The target is a DUF7344 domain-containing protein from Halobacteria.

Target sequence: MMTRESQSAAPAMDTMLDILANRYRRRVLVALLDHNPQDDDETQIPDDAAPDDEDPEELLLQMRHVHLPKLEEAGFIEWDQETNSVTKGPQFEEIRPLLELMANHGDELPDDWL

Starting antibody Fv, with heavy (HC) and light (LC) chains each numbered sequentially: VH: QVQLQESGPGLVKPSETLSLTCTVSGFSVSDHHWHWVRQAPGKGLEWLGVIRSSGSTTYNTPFTSRLTISVDTSKNQFSLKLSSVTAADTAVYYCARQWVRGLDHWGQGTLVTVSS VL: EIVLTQSPDFQSVTPKEKVTITCRASQSVDNYLHWYQQKPDQSPKLLIKHASMLASGIPSRFSGSGSGTDFTLTINSLEAEDAATYYCQQSYDSTLTFGQGTKLEIK

Predicted structure:
């Protein structure tokens, strides 16, 4: 009972900031943010070429073994490994205000925020 | 900085297919939702459709049988094909990026005239 | 389909006056209503997003208000460069729609 309550509580600010401390986790969450209310909320994991100075094979390994599991564990996504797609997780609405705050001021943020 | 540029023929014959491409720079075409909007001379804005980062599409109802929107990630482009055109399809065609649900970046627009 | 009806279709206004344009949606779009300015021979430009949030680089004389079905764009002290056609647009539905436009002229 007590373990379930501590795990299912709304995420702490530090938990959300830790999730946002990586640009690829930010990219996944922002892709989900941009869906219209009546749209399907599914998105594909980007597996195209990485940015110019990134190794695409290493990025794919980090996405599958580090970033997507971390996002799913925090409850921000649900990840279908067979289709390589994600949807909003049960906690996504808790991090939405931070995502919107950053996205609405993206021109004031460093170039690499996404 | 995001920039969008439409390209394609400015004159298309009736019954043929109108084909346009939007070249995107500054962002990966895989990361966002991309729209086509047109404007007939002297008229208002008409939304045609969207291709989402997932690859899914939604088309405005009058165009569902004639419109195809697609993406080419290797060229960082997305495209429009509108089949069986008539003079009523004469318009300025715009590509646009969706960001936080608004259309915050637009191409300069390209006039396509449907005429024999 | 969500129909957006703007009022008025056309307005001739004097510089420095306050201008109000309305947009009515055929069903609730919550705050997923955006405003665009289009000057002659130019692409549309996003002015207001989510009913009331000023887009980057837009002068503070522009403001938006409303939610649900009734929305207002206000220009508090009209300048000559504001002569343009203004469109509302909803992004609540998967099928986006625009209002028919409101043309402002300066007299």
């Amino acid at each position: 009972m007590m373990t379930r309550e501590s795990q299912s509580a709304a995420p702490a600010m530090d938990t959300m900031l830790d999730i946002l401390a990586n640009r690829y986790r930010r990219r996944v969450l922002v892709a989900l943010l941009d869906h219209n209310p009546q749209d399907d909320d599914e998105t594909q994991i980007p597996d195209d070429a990485a940015p110019d100075d990134e190794d695409p094979e290493e990025l794919l390994l980090q996405m599958r073994h580090v970033h997507l599991p971390k996002l799913e564990e925090a409850g921000f996504i649900e990840w279908d490994q067979e289709t390589n797609s994600v949807t909003k997780g049960p906690q996504f609405e808790e991090i939405r205000p931070l995502l919107e705050l950053m996205a609405n001021h993206g021109d004031e943020l460093p170039d690499d925020w996404l | 900085q995001v920039q969008l540029q439409e390209s394609g023929p400015g004159l298309v014959k009736p019954s043929e297919t109108l084909s346009l491409t939007c070249t995107v720079s500054g962002f990966s075409v895989s990361d966002h939702h991309w729209h086509w909007v047109r404007q007939a001379p002297g008229k208002g804005l008409e939304w045609l459709g969207v291709i989402r980062s997932s690859g899914s599409t939604t088309y405005n109802t009058p165009f569902t049988s004639r419109l195809t929107i697609s993406v080419d990630t290797s060229k960082n482009q997305f495209s429009l094909k509108l089949s069986s055109v008539t003079a009523a399809d004469t318009a300025v065609y715009y590509c646009a990026r969706q960001w936080v649900r608004g259309l915050d970046h637009w191409g300069q627009g390209t006039l396509v005239t449907v005429s024999s | 389909e969500i129909v957006l009806t703007q009022s008025p279709d056309f307005q001739s206004v004097t510089p420095k006056e306050k201008v109000t344009i309305t947009c009515r949606a055929s069903q609730s779009v919550d705050n997923y209503l955006h405003w665009y300015q289009q000057k002659p021979d130019q692409s549309p430009k996003l002015l207001i997003k989510h009913a009331s949030m000023l887009a980057s680089g837009i002068p503070s004389r522009f403001s938006g208000s409303g939610s649900g079905t009734d929305f207002t764009l206000t220009i508090n002290s009209l300048e000559a460069e504001d002569a343009a056609t203004y469109y509302c647009q909803q992004s609540y539905d998967s099928t986006l729609t625009f209002g028919q436009g409101t043309k402002l002229e300066i007299k």

All structures and changes in binding described here are computed predictions, not laboratory measurements.

For LC Met53 to Asn with LC Asp93 to Thr, predicted binding to the target is much lower. In the starting design, Met53 rests against target Asn104 and the Asp93 backbone hydrogen-bonds to target Asn36. The variant cannot be placed reliably, so neither substitution can be singled out, and the starting Fv remains the working design.

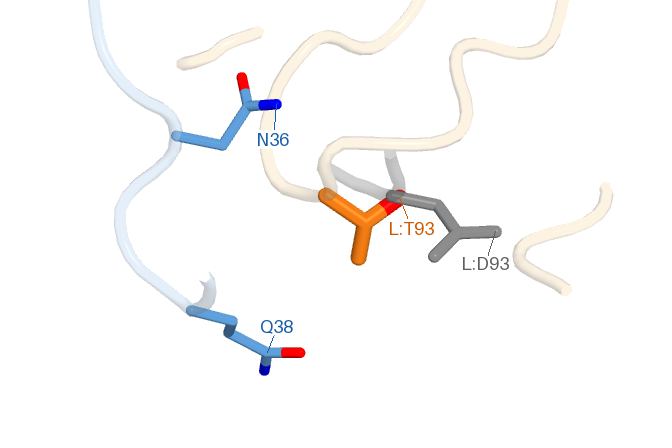
LC Asp93 to Thr beside target Asn36 and Gln38, with the old side chain gray, the new one orange and target residues blue. Throughout, dashed lines are the polar contacts of just the one model drawn; the text counts only contacts that most of the models share.

HC His33 to Asn with HC Arg101 to Lys is expected to weaken the complex. His33 only grazes target Asp34, whereas Arg101 lies along target Asp34, His35 and Asn36 and bonds to Asp34 through its backbone. Lysine keeps the charge but may not reproduce that packing; the variant's pose is too uncertain to tell.

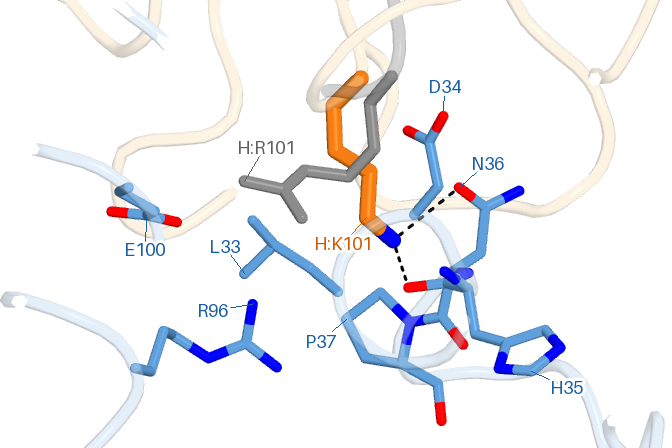
HC Arg101 to Lys, with target Leu33 through Pro37, Arg96 and Glu100.

HC Ser30 to Met and LC Leu96 to Lys, applied together, yield a far looser predicted binder. Ser30 lightly contacts target Asp48, and Leu96 target Asn36. No dependable pose emerges, but LC position 96 usually lies between the antibody domains, where burying a charge could be costly.

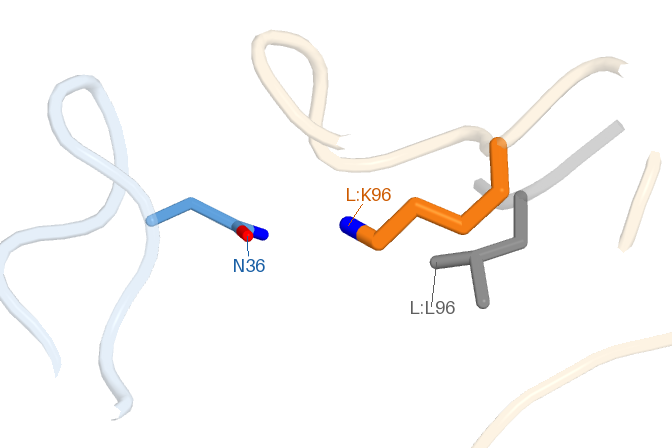
LC Leu96 to Lys near target Asn36.

For HC Ser28 to Tyr with HC Ser53 to Pro, modelled binding is higher. Neither position holds a consistent target contact before or after, but HC His33 gains packing against target His35, and LC Ser94 against target Asp39. The benefit appears indirect, perhaps through proline restraining CDR-H2. Both substitutions enter the working design.

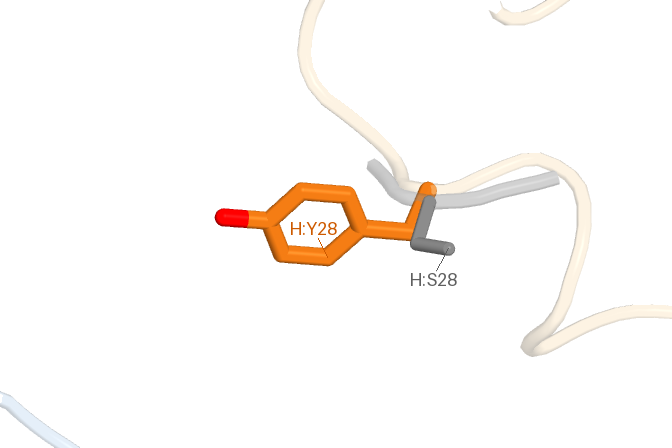
HC Ser28 to Tyr, with the earlier binder overlaid on the new pose and no target residue near enough to draw.

HC His33 to Lys with LC Asp93 to Ser is expected to weaken the complex relative to this new working design. Lys33 trades packing on target Asp34 and His35 for hydrogen bonds to the Asp34 backbone and Asn36, plus a salt bridge to target Asp40. Ser93 bonds to target Gln38 and Asp39 instead of Asn36. The new bonds may not repay the losses, which include those from LC Ser56 to target Asp107 and LC Tyr92 to Gln38.

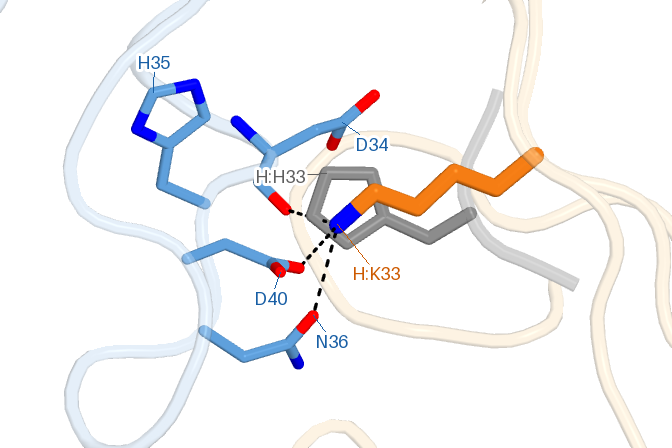
HC His33 to Lys among target Asp34, His35, Asn36 and Asp40.

LC Tyr32 to Arg and LC Ser94 to Ala, applied to the working design, yield a much looser predicted binder. Tyr32 lies against target Pro37 and hydrogen-bonds to target Arg96, while Ser94 touches target Asp39. Arginine would remove the ring from the proline and bring like charges together, a plausible penalty, although the variant has no reliable pose.

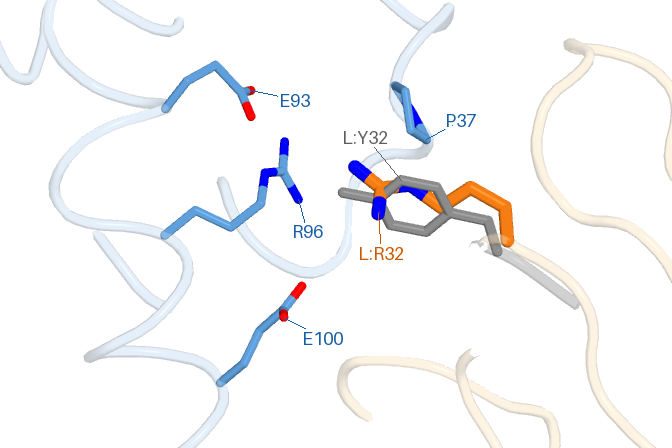
LC Tyr32 to Arg, overlaid on the earlier pose, with target Pro37, Glu93, Arg96 and Glu100.

For HC His33 to Asn with LC Asp93 to Gly, computed binding is lower. Where histidine packs against target Asp34 and His35, Asn33 merely brushes Asp34. Gly93 keeps the backbone bond to target Asn36, but neighboring LC Tyr92 loses its bond to target Gln38. Reduced packing and a more flexible loop may both contribute.

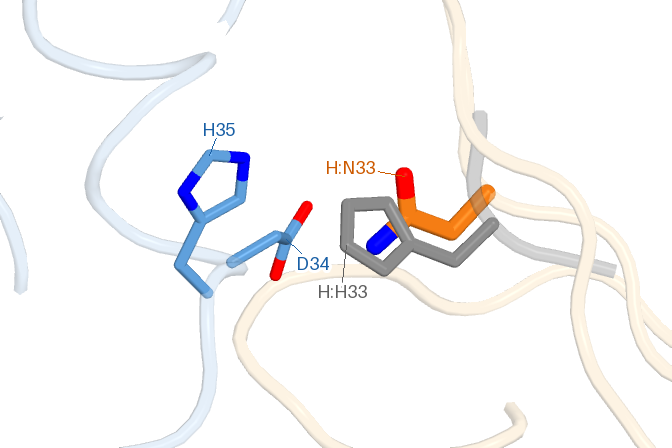
HC His33 to Asn beside target Asp34 and His35.

HC Ser30 to Arg with HC Arg101 to Leu is expected to strengthen the complex. Position 30 makes no lasting contact in either form. Arg101, which in the working design forms a salt bridge with target Glu100, gives way to a leucine that packs against target Asp34 and Asn36 and bonds to Asp34 through its backbone. The LC Ser91 backbone also gains a bond to Asn36. A closer fit here may outweigh the lost bridge and the lost contacts of HC Trp99 with target Leu114 and LC Ser56 with target Asp107. Both substitutions are carried forward.

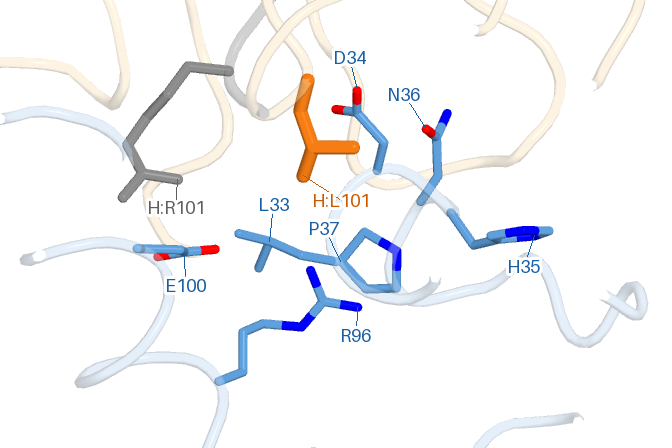
HC Arg101 to Leu, with target Leu33 through Pro37, Arg96 and Glu100.

LC Ser91 to Asp and LC Leu96 to Asn, introduced together, yield a far looser predicted binder. Both original residues face target Asn36, Ser91 through a backbone bond and Leu96 only marginally. The variant's placement is unresolved, but added charge and polarity may disturb the base of CDR-L3.

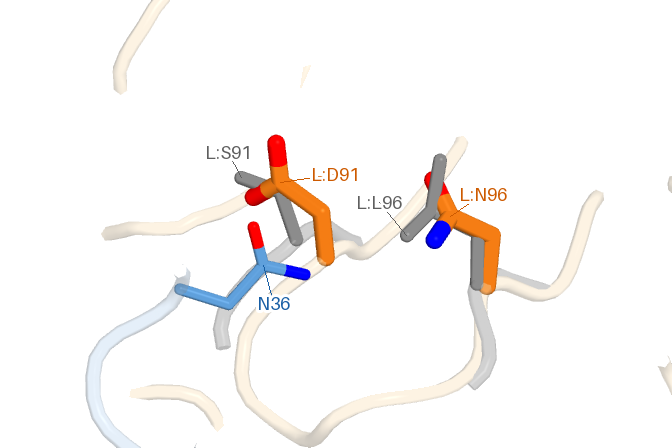
LC Ser91 to Asp and LC Leu96 to Asn, overlaid on the earlier pose near target Asn36.

For HC Gly102 to Thr with LC Asp93 to Asn, predicted binding is higher. Position 102 has no persistent target contact either way. Asn93 retains the backbone bond to target Asn36 and adds packing and a hydrogen bond with target Gln38; a neutral amide may also sit more comfortably near target Asp39. HC Leu101 takes over contact with target His35 from HC His33, while LC Tyr92 loses a bond to Gln38 and HC Val100 leaves target Ala103. Both substitutions join the working design.

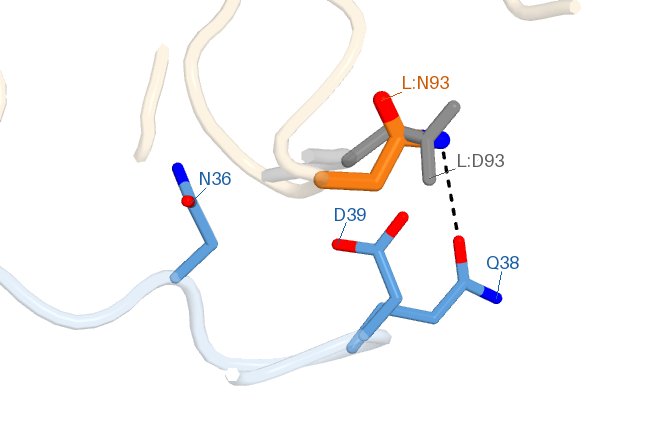
LC Asp93 to Asn, with the earlier binder overlaid on the new pose beside target Asn36, Gln38 and Asp39.

HC Leu101 to Phe with LC Ser94 to Phe is expected to weaken the complex greatly. Phe101 keeps leucine's contacts, but Phe94 replaces hydrogen bonding to target Asp39 with packing alone. LC Lys49, Ser91 and Tyr92 lose contacts with target Asn104, Asn36 and Pro37, respectively. Added bulk may displace the LC, despite new salt bridges from HC Arg30 and Arg52 to target Asp48 and Asp39.

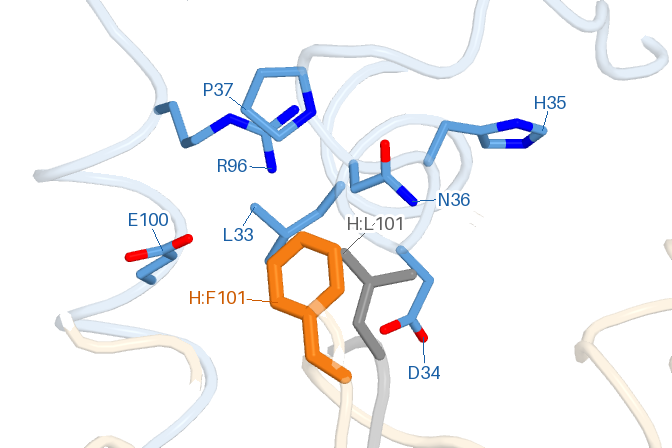
HC Leu101 to Phe, with target Leu33 through Pro37, Arg96 and Glu100.

HC Ser54 to Tyr and LC Tyr32 to Leu yield a binder predicted to be roughly equivalent to the working design. Position 54 shifts from target Gln44 to Thr43, and HC Ser56 loses its bond to target Asp41. Leu32 still covers target Pro37 without bonding to target Arg96, suggesting that nonpolar packing matters more there than the hydroxyl. Neither substitution is kept.

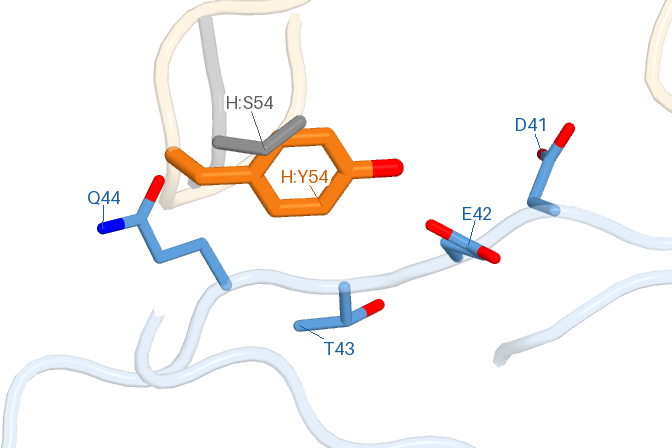
HC Ser54 to Tyr near target Asp41 through Gln44.

For HC Gln98 to Asn with LC Gln27 to Leu, modelled binding is lower. Gln98 bonds to both the backbone and side chain of target Asp34, whereas Asn98 keeps only the side-chain bond, probably because it is shorter. Leu27 gives up a glancing contact with target Gln38, and HC Ser56 releases target Asp41.

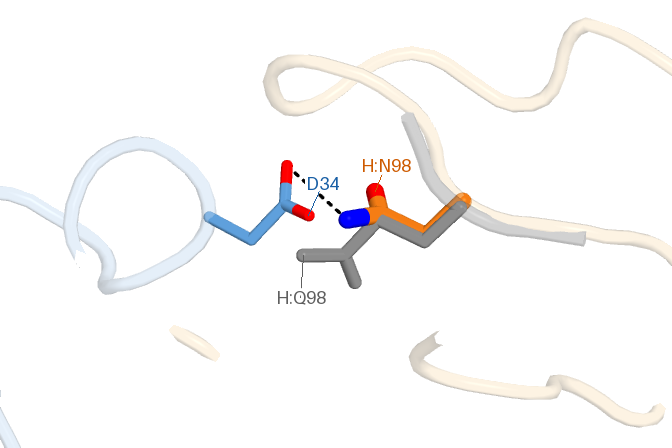
HC Gln98 to Asn facing target Asp34.

HC Ser54 to Pro with HC Thr58 to Val is expected to leave the strength of the complex essentially unchanged. Pro54 loses the packing against target Gln44, position 58 has no regular contact in either form, and HC Ser56 again loses target Asp41. These contacts therefore seem dispensable, and the working design stands.

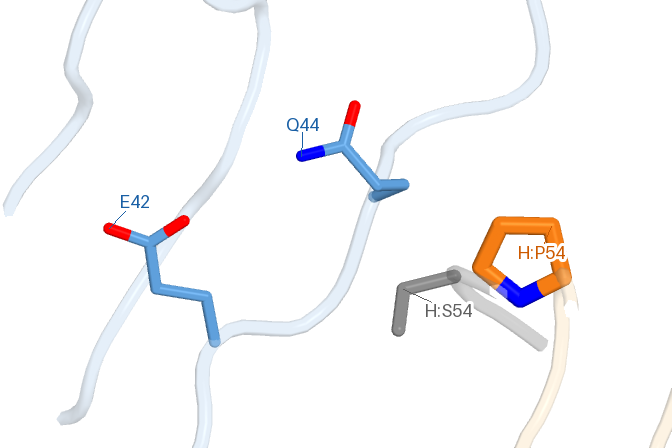
HC Ser54 to Pro near target Glu42 and Gln44.

HC Pro53 to Ile and LC Asn93 to Ile, applied to this binder, yield a looser predicted complex. Ile93 still touches target Gln38 but loses the hydrogen bonds to it and to target Asn36, consistent with a preference for the amide. Position 53 loses a faint contact with target Gln44, and HC Ser56 its bond to target Asp41.

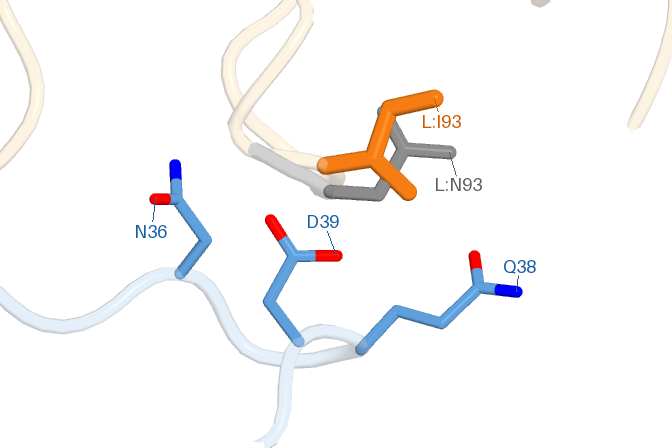
LC Asn93 to Ile beside target Asn36, Gln38 and Asp39.

For HC Pro53 to Thr with HC Trp99 to Gln, computed binding is much lower. Trp99 nestles against target Val30, Ala103, Trp113 and Leu114 and hydrogen-bonds to the Ala103 backbone. Glutamine only skims this hydrophobic patch, the likelier cause, since position 53 gives up just a slight touch on target Gln44. A new salt bridge from HC Asp31 to target Arg27 does not compensate.

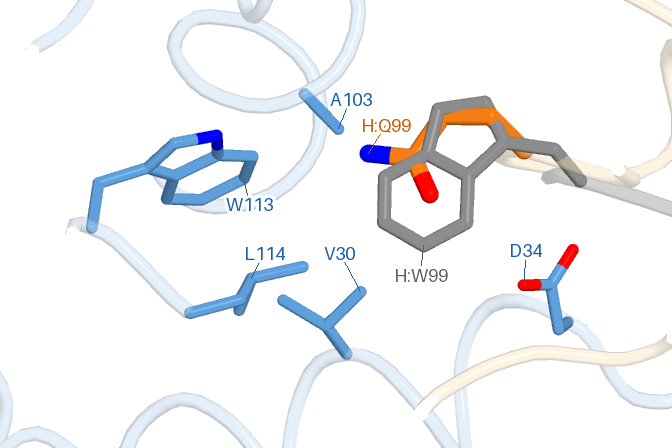
HC Trp99 to Gln, with target Val30, Asp34, Ala103, Trp113 and Leu114.

HC Arg30 to Ser with HC Leu101 to Glu is expected to weaken the complex. Position 30 loses only a marginal contact with target Ala49. Glu101 keeps the backbone bond to target Asp34, but its packing moves from target Asp34, His35 and Asn36 to Leu33 and Glu100. It forms a salt bridge with target Arg96, which repulsion from Glu100 may offset. HC Trp99 also loses its bond to target Ala103.

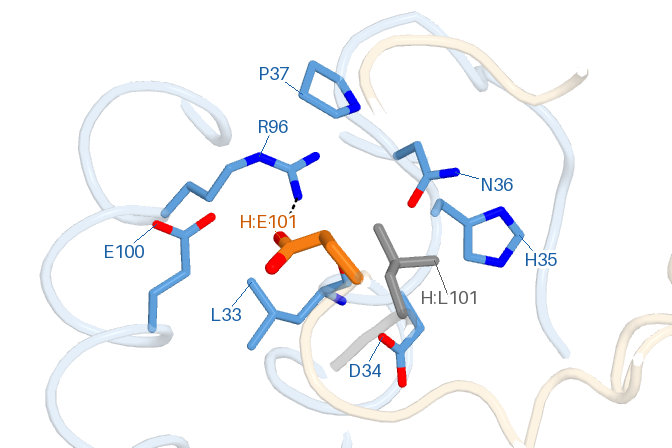
HC Leu101 to Glu, with target Leu33 through Pro37, Arg96 and Glu100.

HC Tyr28 to Asn and HC Trp99 to Met, applied together, yield a looser predicted binder. Position 28 remains without stable contact. Methionine is hydrophobic but reaches only target Trp113 and cannot donate the indole's hydrogen bond, suggesting that hydrophobicity alone is insufficient. HC Arg52 and Ser56 also lose their bonds to target Asp41, and LC Lys49 its bond to target Asn104.

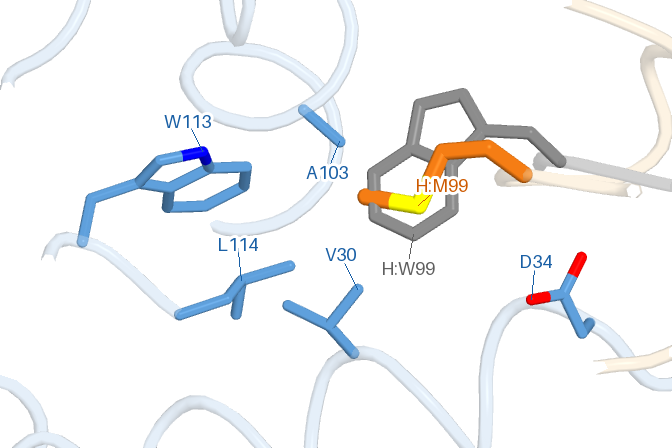
HC Trp99 to Met, with target Val30, Asp34, Ala103, Trp113 and Leu114.

The best design overall carries HC Ser28 to Tyr, Ser30 to Arg, Ser53 to Pro, Arg101 to Leu and Gly102 to Thr, together with LC Asp93 to Asn. It is predicted to bind far better than the starting Fv, with moderate confidence in the modelled interface.

Final sequence: VH: QVQLQESGPGLVKPSETLSLTCTVSGFYVRDHHWHWVRQAPGKGLEWLGVIRPSGSTTYNTPFTSRLTISVDTSKNQFSLKLSSVTAADTAVYYCARQWVLTLDHWGQGTLVTVSS VL: EIVLTQSPDFQSVTPKEKVTITCRASQSVDNYLHWYQQKPDQSPKLLIKHASMLASGIPSRFSGSGSGTDFTLTINSLEAEDAATYYCQQSYNSTLTFGQGTKLEIK

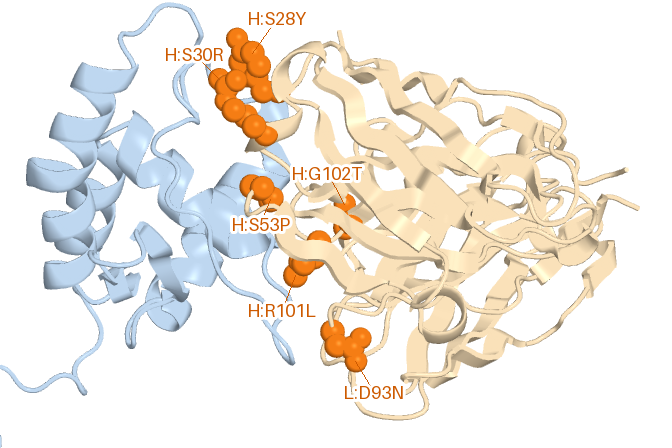
The final complex, with the target pale blue, the binder pale orange and side chains that differ from the start as orange spheres.

The predictions favor a binder that grips target Asp34 through Asp39 while covering the hydrophobic patch around target Trp113. That patch suits tryptophan at HC 99, with its broad ring and hydrogen-bond donor. Target Asp34 through Asn36 suit the reach of HC Gln98, the packing of HC His33 and an uncharged leucine at HC 101. On the LC, the favored residues are tyrosine or leucine at 32 against target Pro37, a neutral amide at 93 for target Gln38, and a small hydroxyl side chain at 94 for target Asp39. HC 54 and 58 appear tolerant.

The predictions disfavor smaller side chains at HC 98 or 99, charge at LC 32 or 91, polar residues at LC 96, and added bulk at HC 101 and LC 94 together. New salt bridges do not rescue variants that lose central contacts. Because every variant pairs two substitutions, each positional preference remains an inference.